User: A glutamate sits just past a short strand in the site I am studying, with leucines and isoleucines nearby. The target is a leucine-rich repeat domain-containing protein from Candidatus Lokiarchaeota archaeon Loki_b31.

Target: MQFITYQGQKFEVSDNTLILGNHGIEKISKIIGLKGLLNLEALYLFNNKISEIRDLNNLINLEKLNLYGNKIKKIKNLYPLTKVDTLFLSENKFEEIKGLSELKNLQNLSLEDNQISEIKGLAAN

Starting minibinder: DGNGRIKVILYKRKPDDPDDPDEVVEVAVDIDFDPDDPDKATLVIELYNINGELLDEEEIDIDASDVDDVLNDLMKEYGLTLKAIPFFNQ

The predicted pose of the binder on its target:
Amino acid sequence: MQFITYQGQKFEVSDNTLILGNHGIEKISKIIGLKGLLNLEALYLFNNKISEIRDLNNLINLEKLNLYGNKIKKIKNLYPLTKVDTLFLSENKFEEIKGLSELKNLQNLSLEDNQISEIKGLAAN
Amino acid sequence: DGNGRIKVILYKRKPDDPDDPDEVVEVAVDIDFDPDDPDKATLVIELYNINGELLDEEEIDIDASDVDDVLNDLMKEYGLTLKAIPFFNQ
């Protein structure tokens, strides 16, 4: 049974899905064992304190990434995740949206409750 | 069919007057990139009030490179922000 550890607590992977909502996570790098989850298809990190999307590059089979309710300002570091089709970014700190061209399979993007005043890069998609 | 299509939902997080049926609080923009001409797009722009009623609809043909500018102009004109990009399914 695959699991990861965060602050001494174990979290089990079920059906290639990992749920880590509401744990006060500030840095994805502190989730011990995450980099080894090469078959992970869905990652739920809602209602944490994450300010930067990073350290997810090994999750090449990821299809769904939920970062609802965090402190993120920029979409970056997602270019290796070519299978992501659903990205939840509502309740974050975005003021502009750019960098969507790296997510070639993106089908659903949720951005409610941000402060976005500028869109860049939709003309290129 | 949504081939080469993007749907963008713009909205006003806090309406200026929630009792005003003429206030635009949500705009749906359906962007259809021309499969035969990658430099062209057709936009269908729908304006909605707080009750979900359609206030206006416009269809325009534009250069595809202008899509960002049109969206940004709508955001400025109506005081809107980006809610979602619900792409049509495959």

How do they meet?

Expert: The binder's fifth strand pairs with the target from Gln107 to that glutamate, Glu112, while its helix lies along Ser117 to Ala123. Residues numbered up to 90 here are the binder's, and higher ones are the target's. All structures and outcomes are computed, with none checked by experiment.

User: What does Tyr11→Phe + Ala64→Asp + Asp68→Glu + Leu71→Asp do?

Expert: Tyr11 touches Glu112 and hydrogen-bonds to the Asp113 backbone, Ala64 grazes Ala123, Asp68 bonds to the backbone from Gly121 to Ala123, and Leu71 meets Ile119. The mutant is a far poorer predicted binder, with no reliable placement. A charge facing Ile119 may contribute.

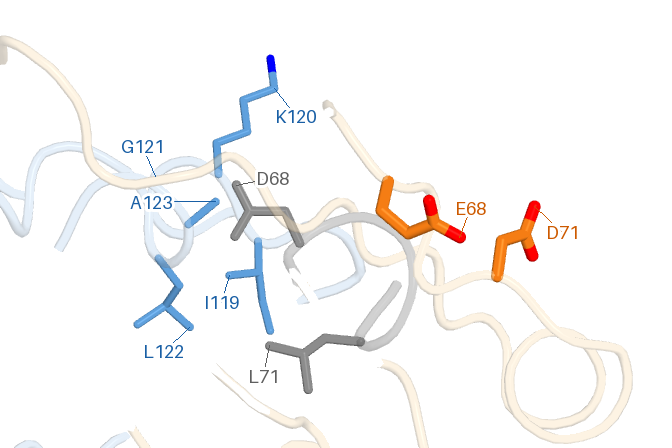
Asp68→Glu and Leu71→Asp overlaid on the earlier pose near Ile119 to Ala123, with old side chains gray, new ones orange and target residues blue. The close-ups each come from a single predicted structure, whose polar contacts are dashed; the text goes by what most predictions agree on, which may be fewer bonds.

User: And Tyr11→Arg + Val67→Pro + Leu82→Arg + Pro86→Val?

Expert: Val67 touches Ala123, Pro86 skims Asn108, and Leu82 nestles among Ile97, Leu111, Ile116 and Ile119. Predicted affinity is much lower, and the pose is uncertain. Arginine probably suits that hydrophobic patch badly, and proline can disrupt a helix.

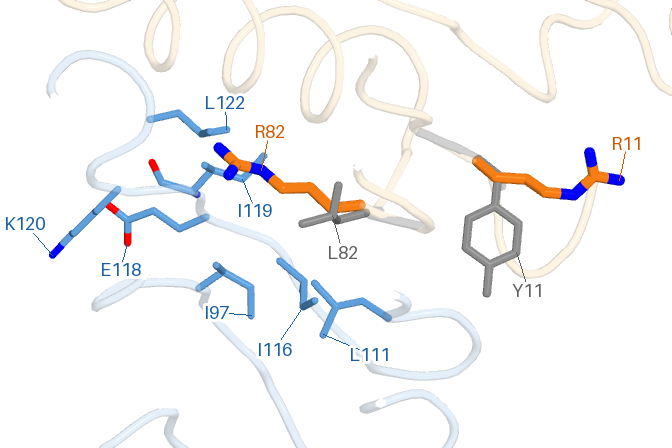
Leu82→Arg and Tyr11→Arg overlaid on the earlier pose, with Leu111, Ile116 and Ile119.

User: Tyr11→His + Val67→Ile + Leu82→Val + Ile85→Tyr?

Expert: Besides revisiting those positions, this replaces Ile85, which meets Leu109 through backbone and side chain. It is predicted to bind far worse, leaving no dependable complex to explain why.

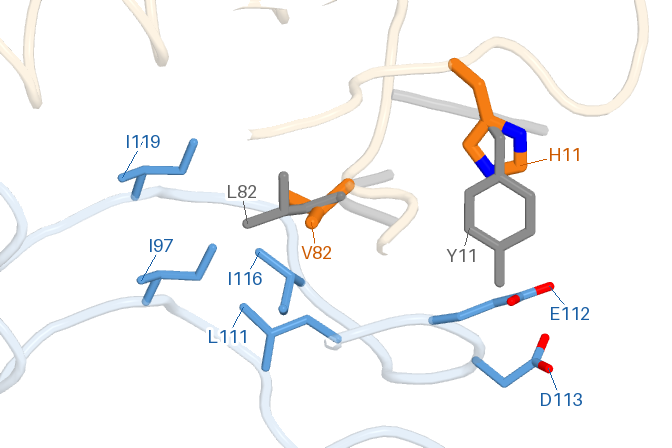
Leu82→Val and Tyr11→His, with Leu111, Glu112, Asp113 and Ile116.

User: Met75→Ala + Leu80→Trp + Ile85→Val?

Expert: Met75 rests on Ser117 and Ile119, Leu80 brushes Ile116, and Ile85 covers Leu109. The set is predicted to be very damaging. No clear pose emerges, though the smaller residues may leave hydrophobic surface uncovered.

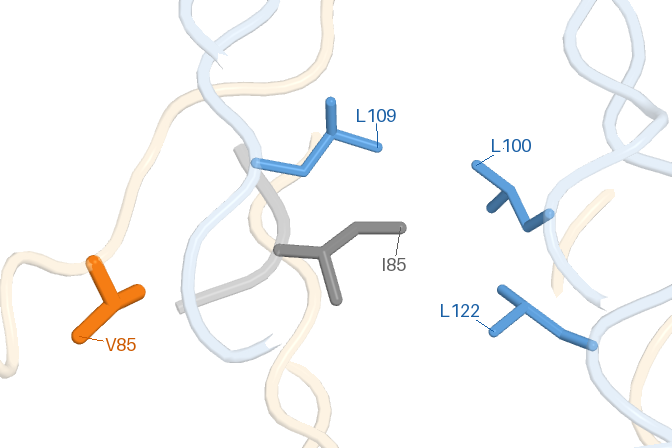
Ile85→Val overlaid on the earlier pose, with Leu100, Leu109 and Leu122.

User: Tyr11→Lys + Arg13→Leu + Ala64→Ile + Gln90→Leu?

Expert: Next to Tyr11, Arg13 hydrogen-bonds to Asn114 and Gln115, while Gln90 has no stable partner. Predicted affinity falls sharply. Lys11 finds no lasting contact and Leu13 only grazes the loop, so lost hydrogen bonds are a plausible cause.

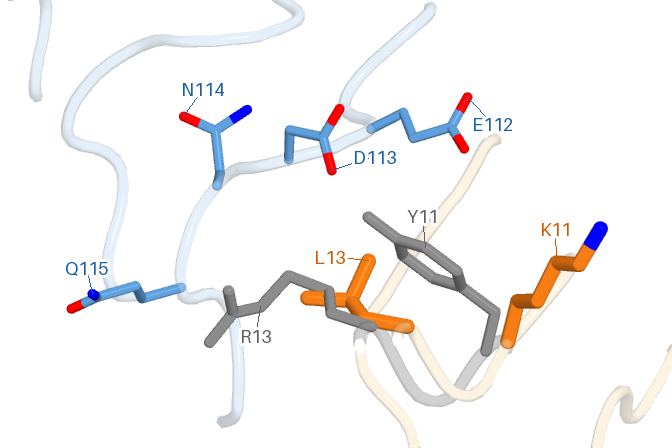
Arg13→Leu and Tyr11→Lys, with Glu112 to Gln115.

User: Ile6→Val + Tyr11→Lys + Ala64→Val + Gln90→Asn?

Expert: Ile6, the newly varied position, touches Leu122. This is a much poorer predicted binder, without a trustworthy pose. Removing Tyr11 recurs among these losses, but always alongside other substitutions.

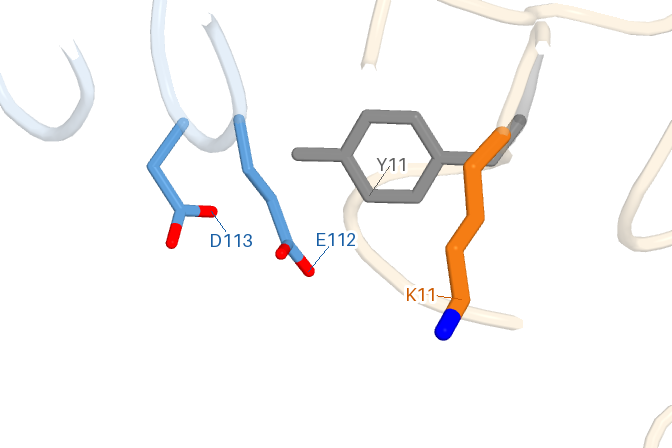
Tyr11→Lys, with Glu112 and Asp113.

User: Asp68→Asn + Pro86→Thr + Phe87→Trp?

Expert: Asp68 holds the loop around Leu122, Pro86 is peripheral, and Phe87 touches Leu106 and pairs with Gln107. The mutant is predicted to bind better and becomes the working design. Trp87 also reaches Leu100, Leu109 and Leu122, Asn68 still bonds to Leu122, and Arg13 gains a salt bridge to Asp113. Wider hydrophobic coverage may help, though no substitution is isolated.

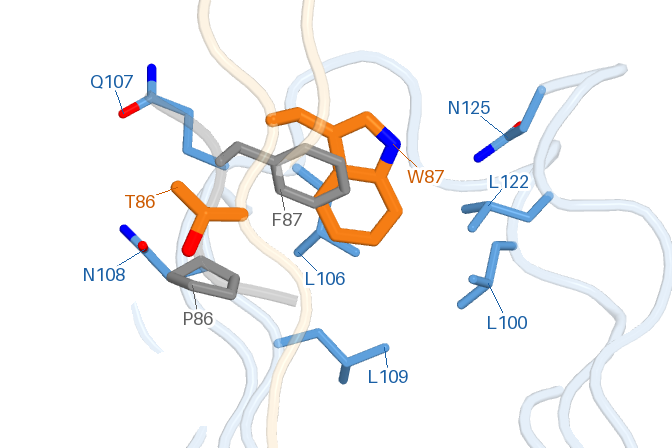
Phe87→Trp and Pro86→Thr, with Leu100, Leu106, Asn108, Leu109 and Leu122.

User: Asn3→Leu + Asn68→Gln + Leu82→Phe?

Expert: Asn3 and Asn68 bond to the backbones of Ala123 and Leu122, respectively, and Leu82 occupies the hydrophobic patch. Predicted affinity is lower. Leu3 loses its bond, Gln68 switches to Ala123, and Phe82 misses Ile97, perhaps because the ring fits awkwardly.

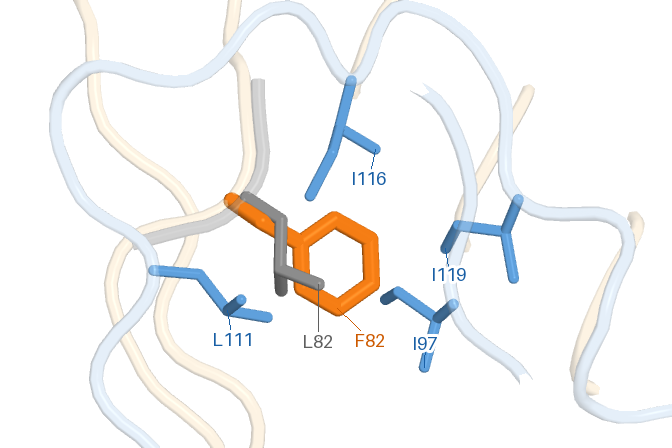
Leu82→Phe, with Ile97, Leu111, Ile116 and Ile119.

User: Ile6→Leu + Asn68→Glu + Met75→Lys + Trp87→Phe?

Expert: Ile6, Asn68 and Trp87 all touch Leu122, and Met75 spans Ile116, Ser117 and Ile119. The combination is predicted to be damaging. Leu6 and Phe87 make little or no contact with Leu122, and Lys75 leaves Ile116, suggesting thinner hydrophobic packing.

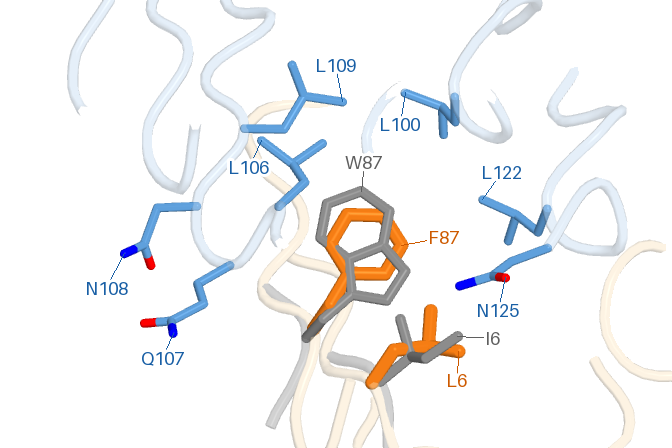
Trp87→Phe and Ile6→Leu, with Leu106, Leu109 and Leu122.

User: Tyr11→Leu + Phe33→Tyr + Met75→Phe + Trp87→Tyr?

Expert: Tyr11 holds the acidic loop, Phe33 meets Ala123, Met75 covers Ile119, and Trp87 spans several leucines. This mutant is predicted to bind far worse. Leu11 cannot make the side-chain bond to Asp113, Tyr33 loses contact, and Tyr87 covers less, any of which could matter.

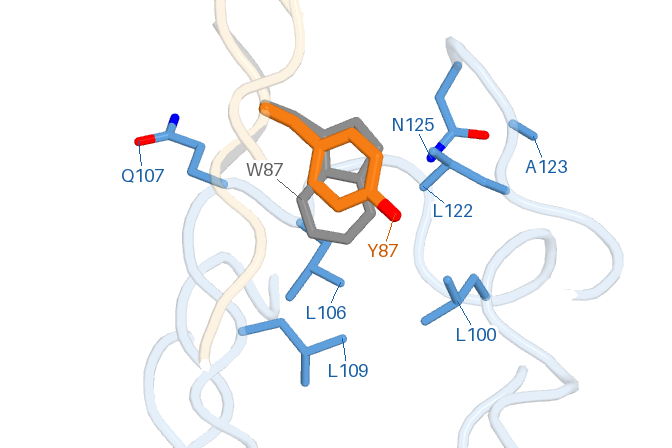
Trp87→Tyr, with Leu100, Leu106, Leu109 and Leu122.

User: Phe33→Met + Ala64→Met + Lys83→Arg?

Expert: Phe33 and Ala64 border Ala123, and Lys83 pairs with the backbone of Leu111 and Glu112. The set is predicted to be tolerated, with little change, and is not kept. Arg83 adds a salt bridge to Glu112 while neither methionine holds a contact, so the effects may cancel.

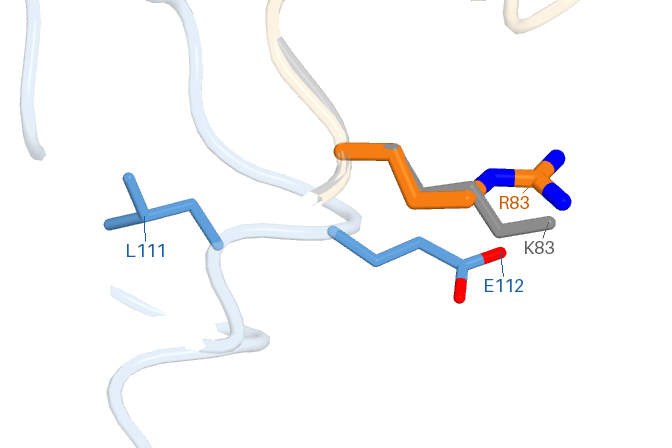
Lys83→Arg, with Leu111 and Glu112.

User: Asn3→Pro + Val25→Thr + Asn68→Asp + Trp87→Phe?

Expert: Asn3 bonds to Ala123, Val25 has no steady partner, and Asn68 and Trp87 share Leu122. The result is a better predicted binder and the new working design. Asp68 again bonds from Gly121 to Ala123, plausibly because its carboxylate suits backbone amides. Phe87 keeps Leu122, so tryptophan appears dispensable.

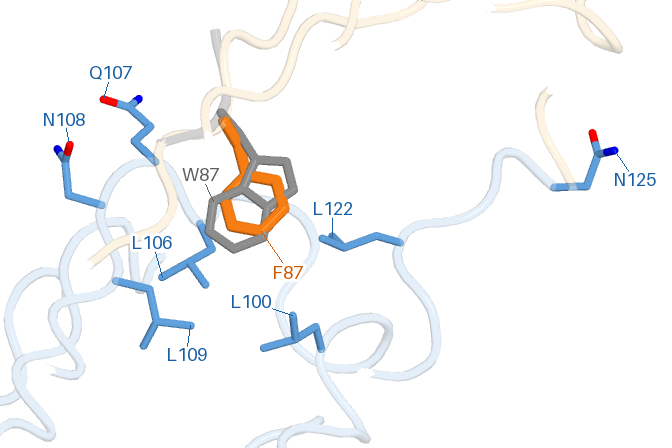
Trp87→Phe, with Leu106, Gln107 and Leu122.

User: Ile60→Glu + Met75→Phe + Ile85→Val?

Expert: Ile60 makes no lasting target contact, Met75 touches Glu118 and Ile119, and Ile85 meets Leu109. Predicted affinity drops. Phe75 and Val85 keep those partners, but Leu82 loses Ile119. The contacts offer little further explanation.

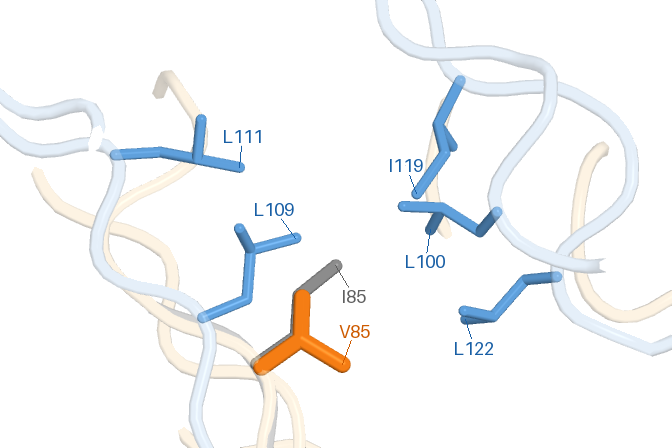
Ile85→Val, with Leu109, Leu111 and Leu122.

User: Arg13→Leu + Phe33→Leu + Ile85→Trp + Thr86→Ser?

Expert: Arg13 forms a salt bridge with Asp113, Ile85 sits on Leu109, and Phe33 and Thr86 make only glancing contacts. The mutant is a far poorer predicted binder. Trp85 touches more of the target and Ser86 bonds to Asn108, but the salt bridge disappears and Leu82 loses Ile97. Added contact need not mean a better fit.

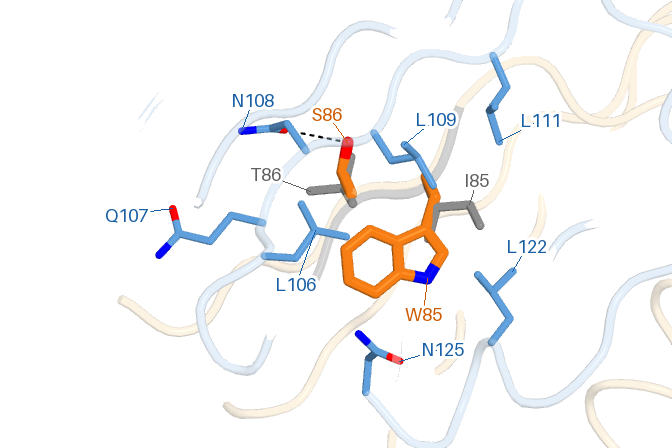
Ile85→Trp and Thr86→Ser, with Leu106, Asn108, Leu109 and Leu122.

User: Arg13→Ile + Lys83→Asn + Ala84→Phe + Phe87→Trp?

Expert: Arg13 and Lys83 face Asp113 and Glu112, Ala84 skims Leu109 and Leu111, and Phe87 touches Leu106 and Leu122. It is predicted to bind worse. Phe84 and Trp87 add contacts, but the salt bridge goes and Tyr11 disengages, which probably weakens the hold on the acidic loop.

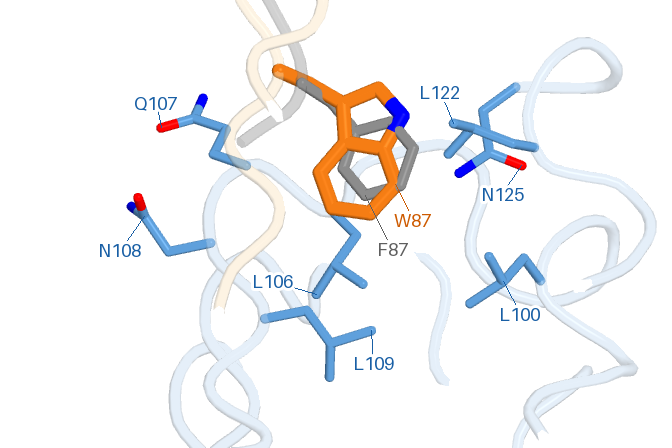
Phe87→Trp, with Leu106, Leu109 and Leu122.

User: Ala64→Val + Leu82→Pro + Lys83→Arg + Ala84→Glu?

Expert: Both alanines are marginal contacts, Leu82 fills the hydrophobic patch, and Lys83 lies against Glu112. The set is predicted to be advantageous and becomes the working design. Pro82 retains Leu111, Ile116 and Ile119, and Arg83 forms a salt bridge with Glu112. That bridge appeared earlier without a net gain, so backbone stiffening by proline may also contribute.

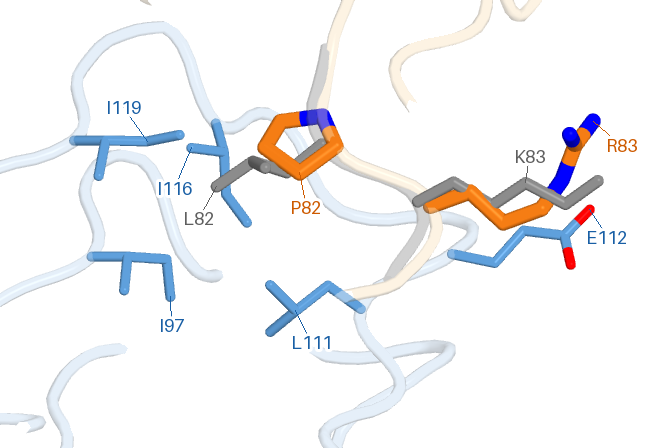
Leu82→Pro and Lys83→Arg, with Leu111, Glu112, Ile116 and Ile119.

User: Tyr11→Glu + Arg83→Lys + Ile85→Val?

Expert: Tyr11 and Arg83 both engage Glu112, and Ile85 now reaches Leu109, Leu111 and Leu122. Predicted affinity is lower. Glu11 puts like charge beside Glu112, Lys83 lacks the salt bridge, and Val85 keeps only Leu109, all plausible costs.

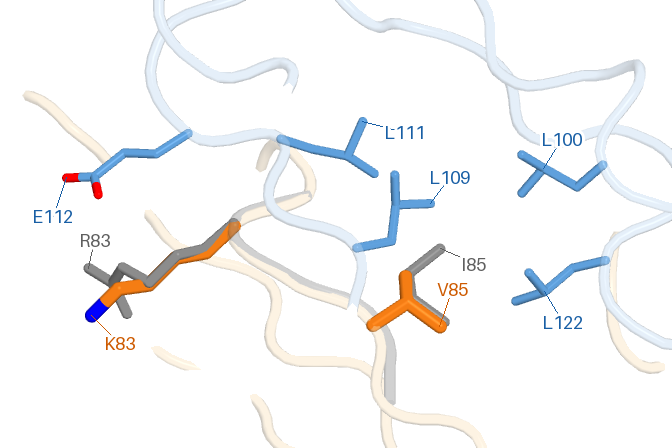
Ile85→Val and Arg83→Lys, with Leu109, Leu111, Glu112 and Leu122.

User: Arg13→Lys + Phe33→Val + Pro82→His?

Expert: Arg13 holds Asp113 and Asn114, Phe33 touches Ala123, and Pro82 sits in the hydrophobic patch. The mutant is predicted to bind much worse and has no reliable pose. Histidine may be too polar for that patch.

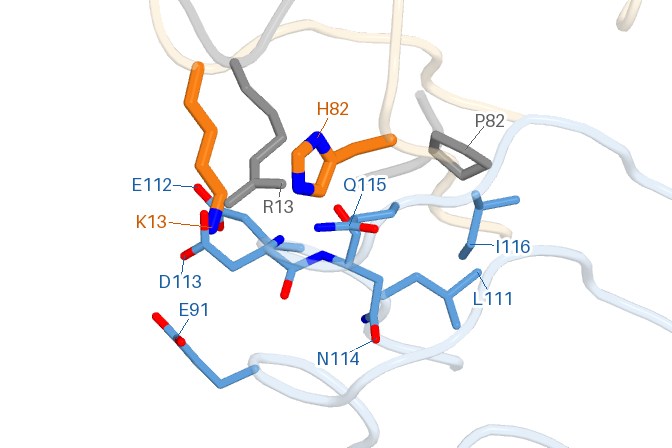
Arg13→Lys and Pro82→His overlaid on the earlier pose, with Leu111 to Ile116.

User: Phe33→Ile + Arg83→Asp + Ile85→Leu + Phe87→Trp?

Expert: Phe33 meets Ala123, Arg83 pairs with Glu112, and Ile85 and Phe87 share Leu122. These substitutions are predicted to be highly damaging. Trp87 spreads further, but Ile33 loses contact, Leu85 leaves Leu111, and Tyr11 loses its hydrogen bond. Asp83 likely repels Glu112.

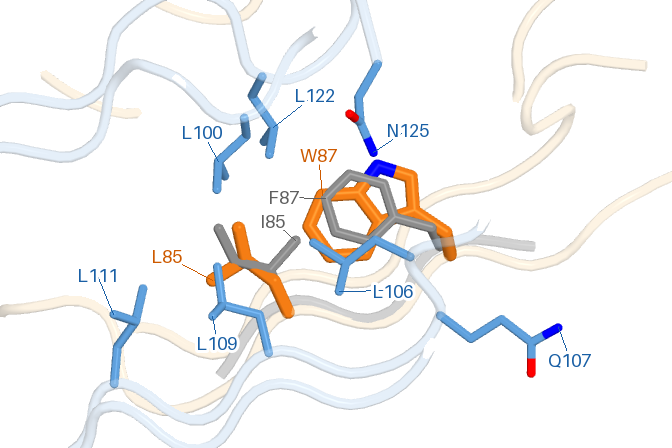
Phe87→Trp and Ile85→Leu, with Leu100, Leu109, Leu111 and Leu122.

User: Which design is best overall, and what does this target want?

Expert: The best carries Asn3→Pro + Val25→Thr + Ala64→Val + Leu82→Pro + Lys83→Arg + Ala84→Glu + Pro86→Thr. It is a far better predicted binder than the start, with a confidently modelled interface.

Final design: DGPGRIKVILYKRKPDDPDDPDEVTEVAVDIDFDPDDPDKATLVIELYNINGELLDEEEIDIDVSDVDDVLNDLMKEYGLTPREITFFNQ

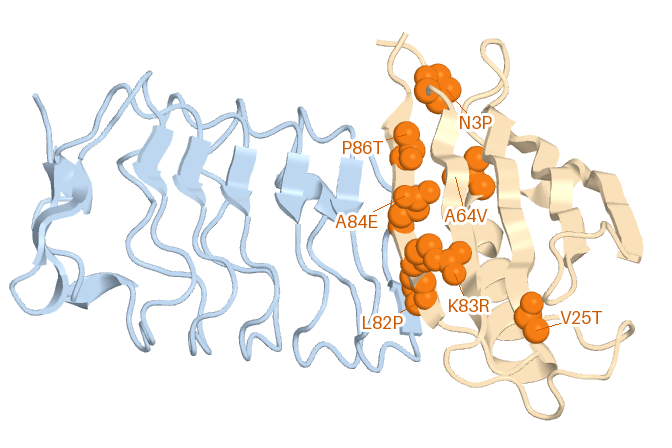
The whole final complex, target pale blue and binder pale orange, with side chains that differ from the start as orange spheres.

Every mutant combines substitutions, so individual preferences are inferences. The predictions favor backbone pairing through binder positions 83, 85 and 87, with isoleucine at 85 and phenylalanine or tryptophan at 87 covering the target's leucines. They favor proline or leucine at 82 and methionine at 75 against Ile116 and Ile119, with Ile6 on Leu122. On the polar side, they favor Tyr11, Arg13 and Arg83 around Glu112 and Asp113, and aspartate or asparagine at 68 for the backbone around Leu122.

They disfavor acids facing Glu112, polar or bulky residues at 82, replacing Ile85, and giving up the hydrogen bonds of Tyr11 and Arg13 for extra hydrophobic contact.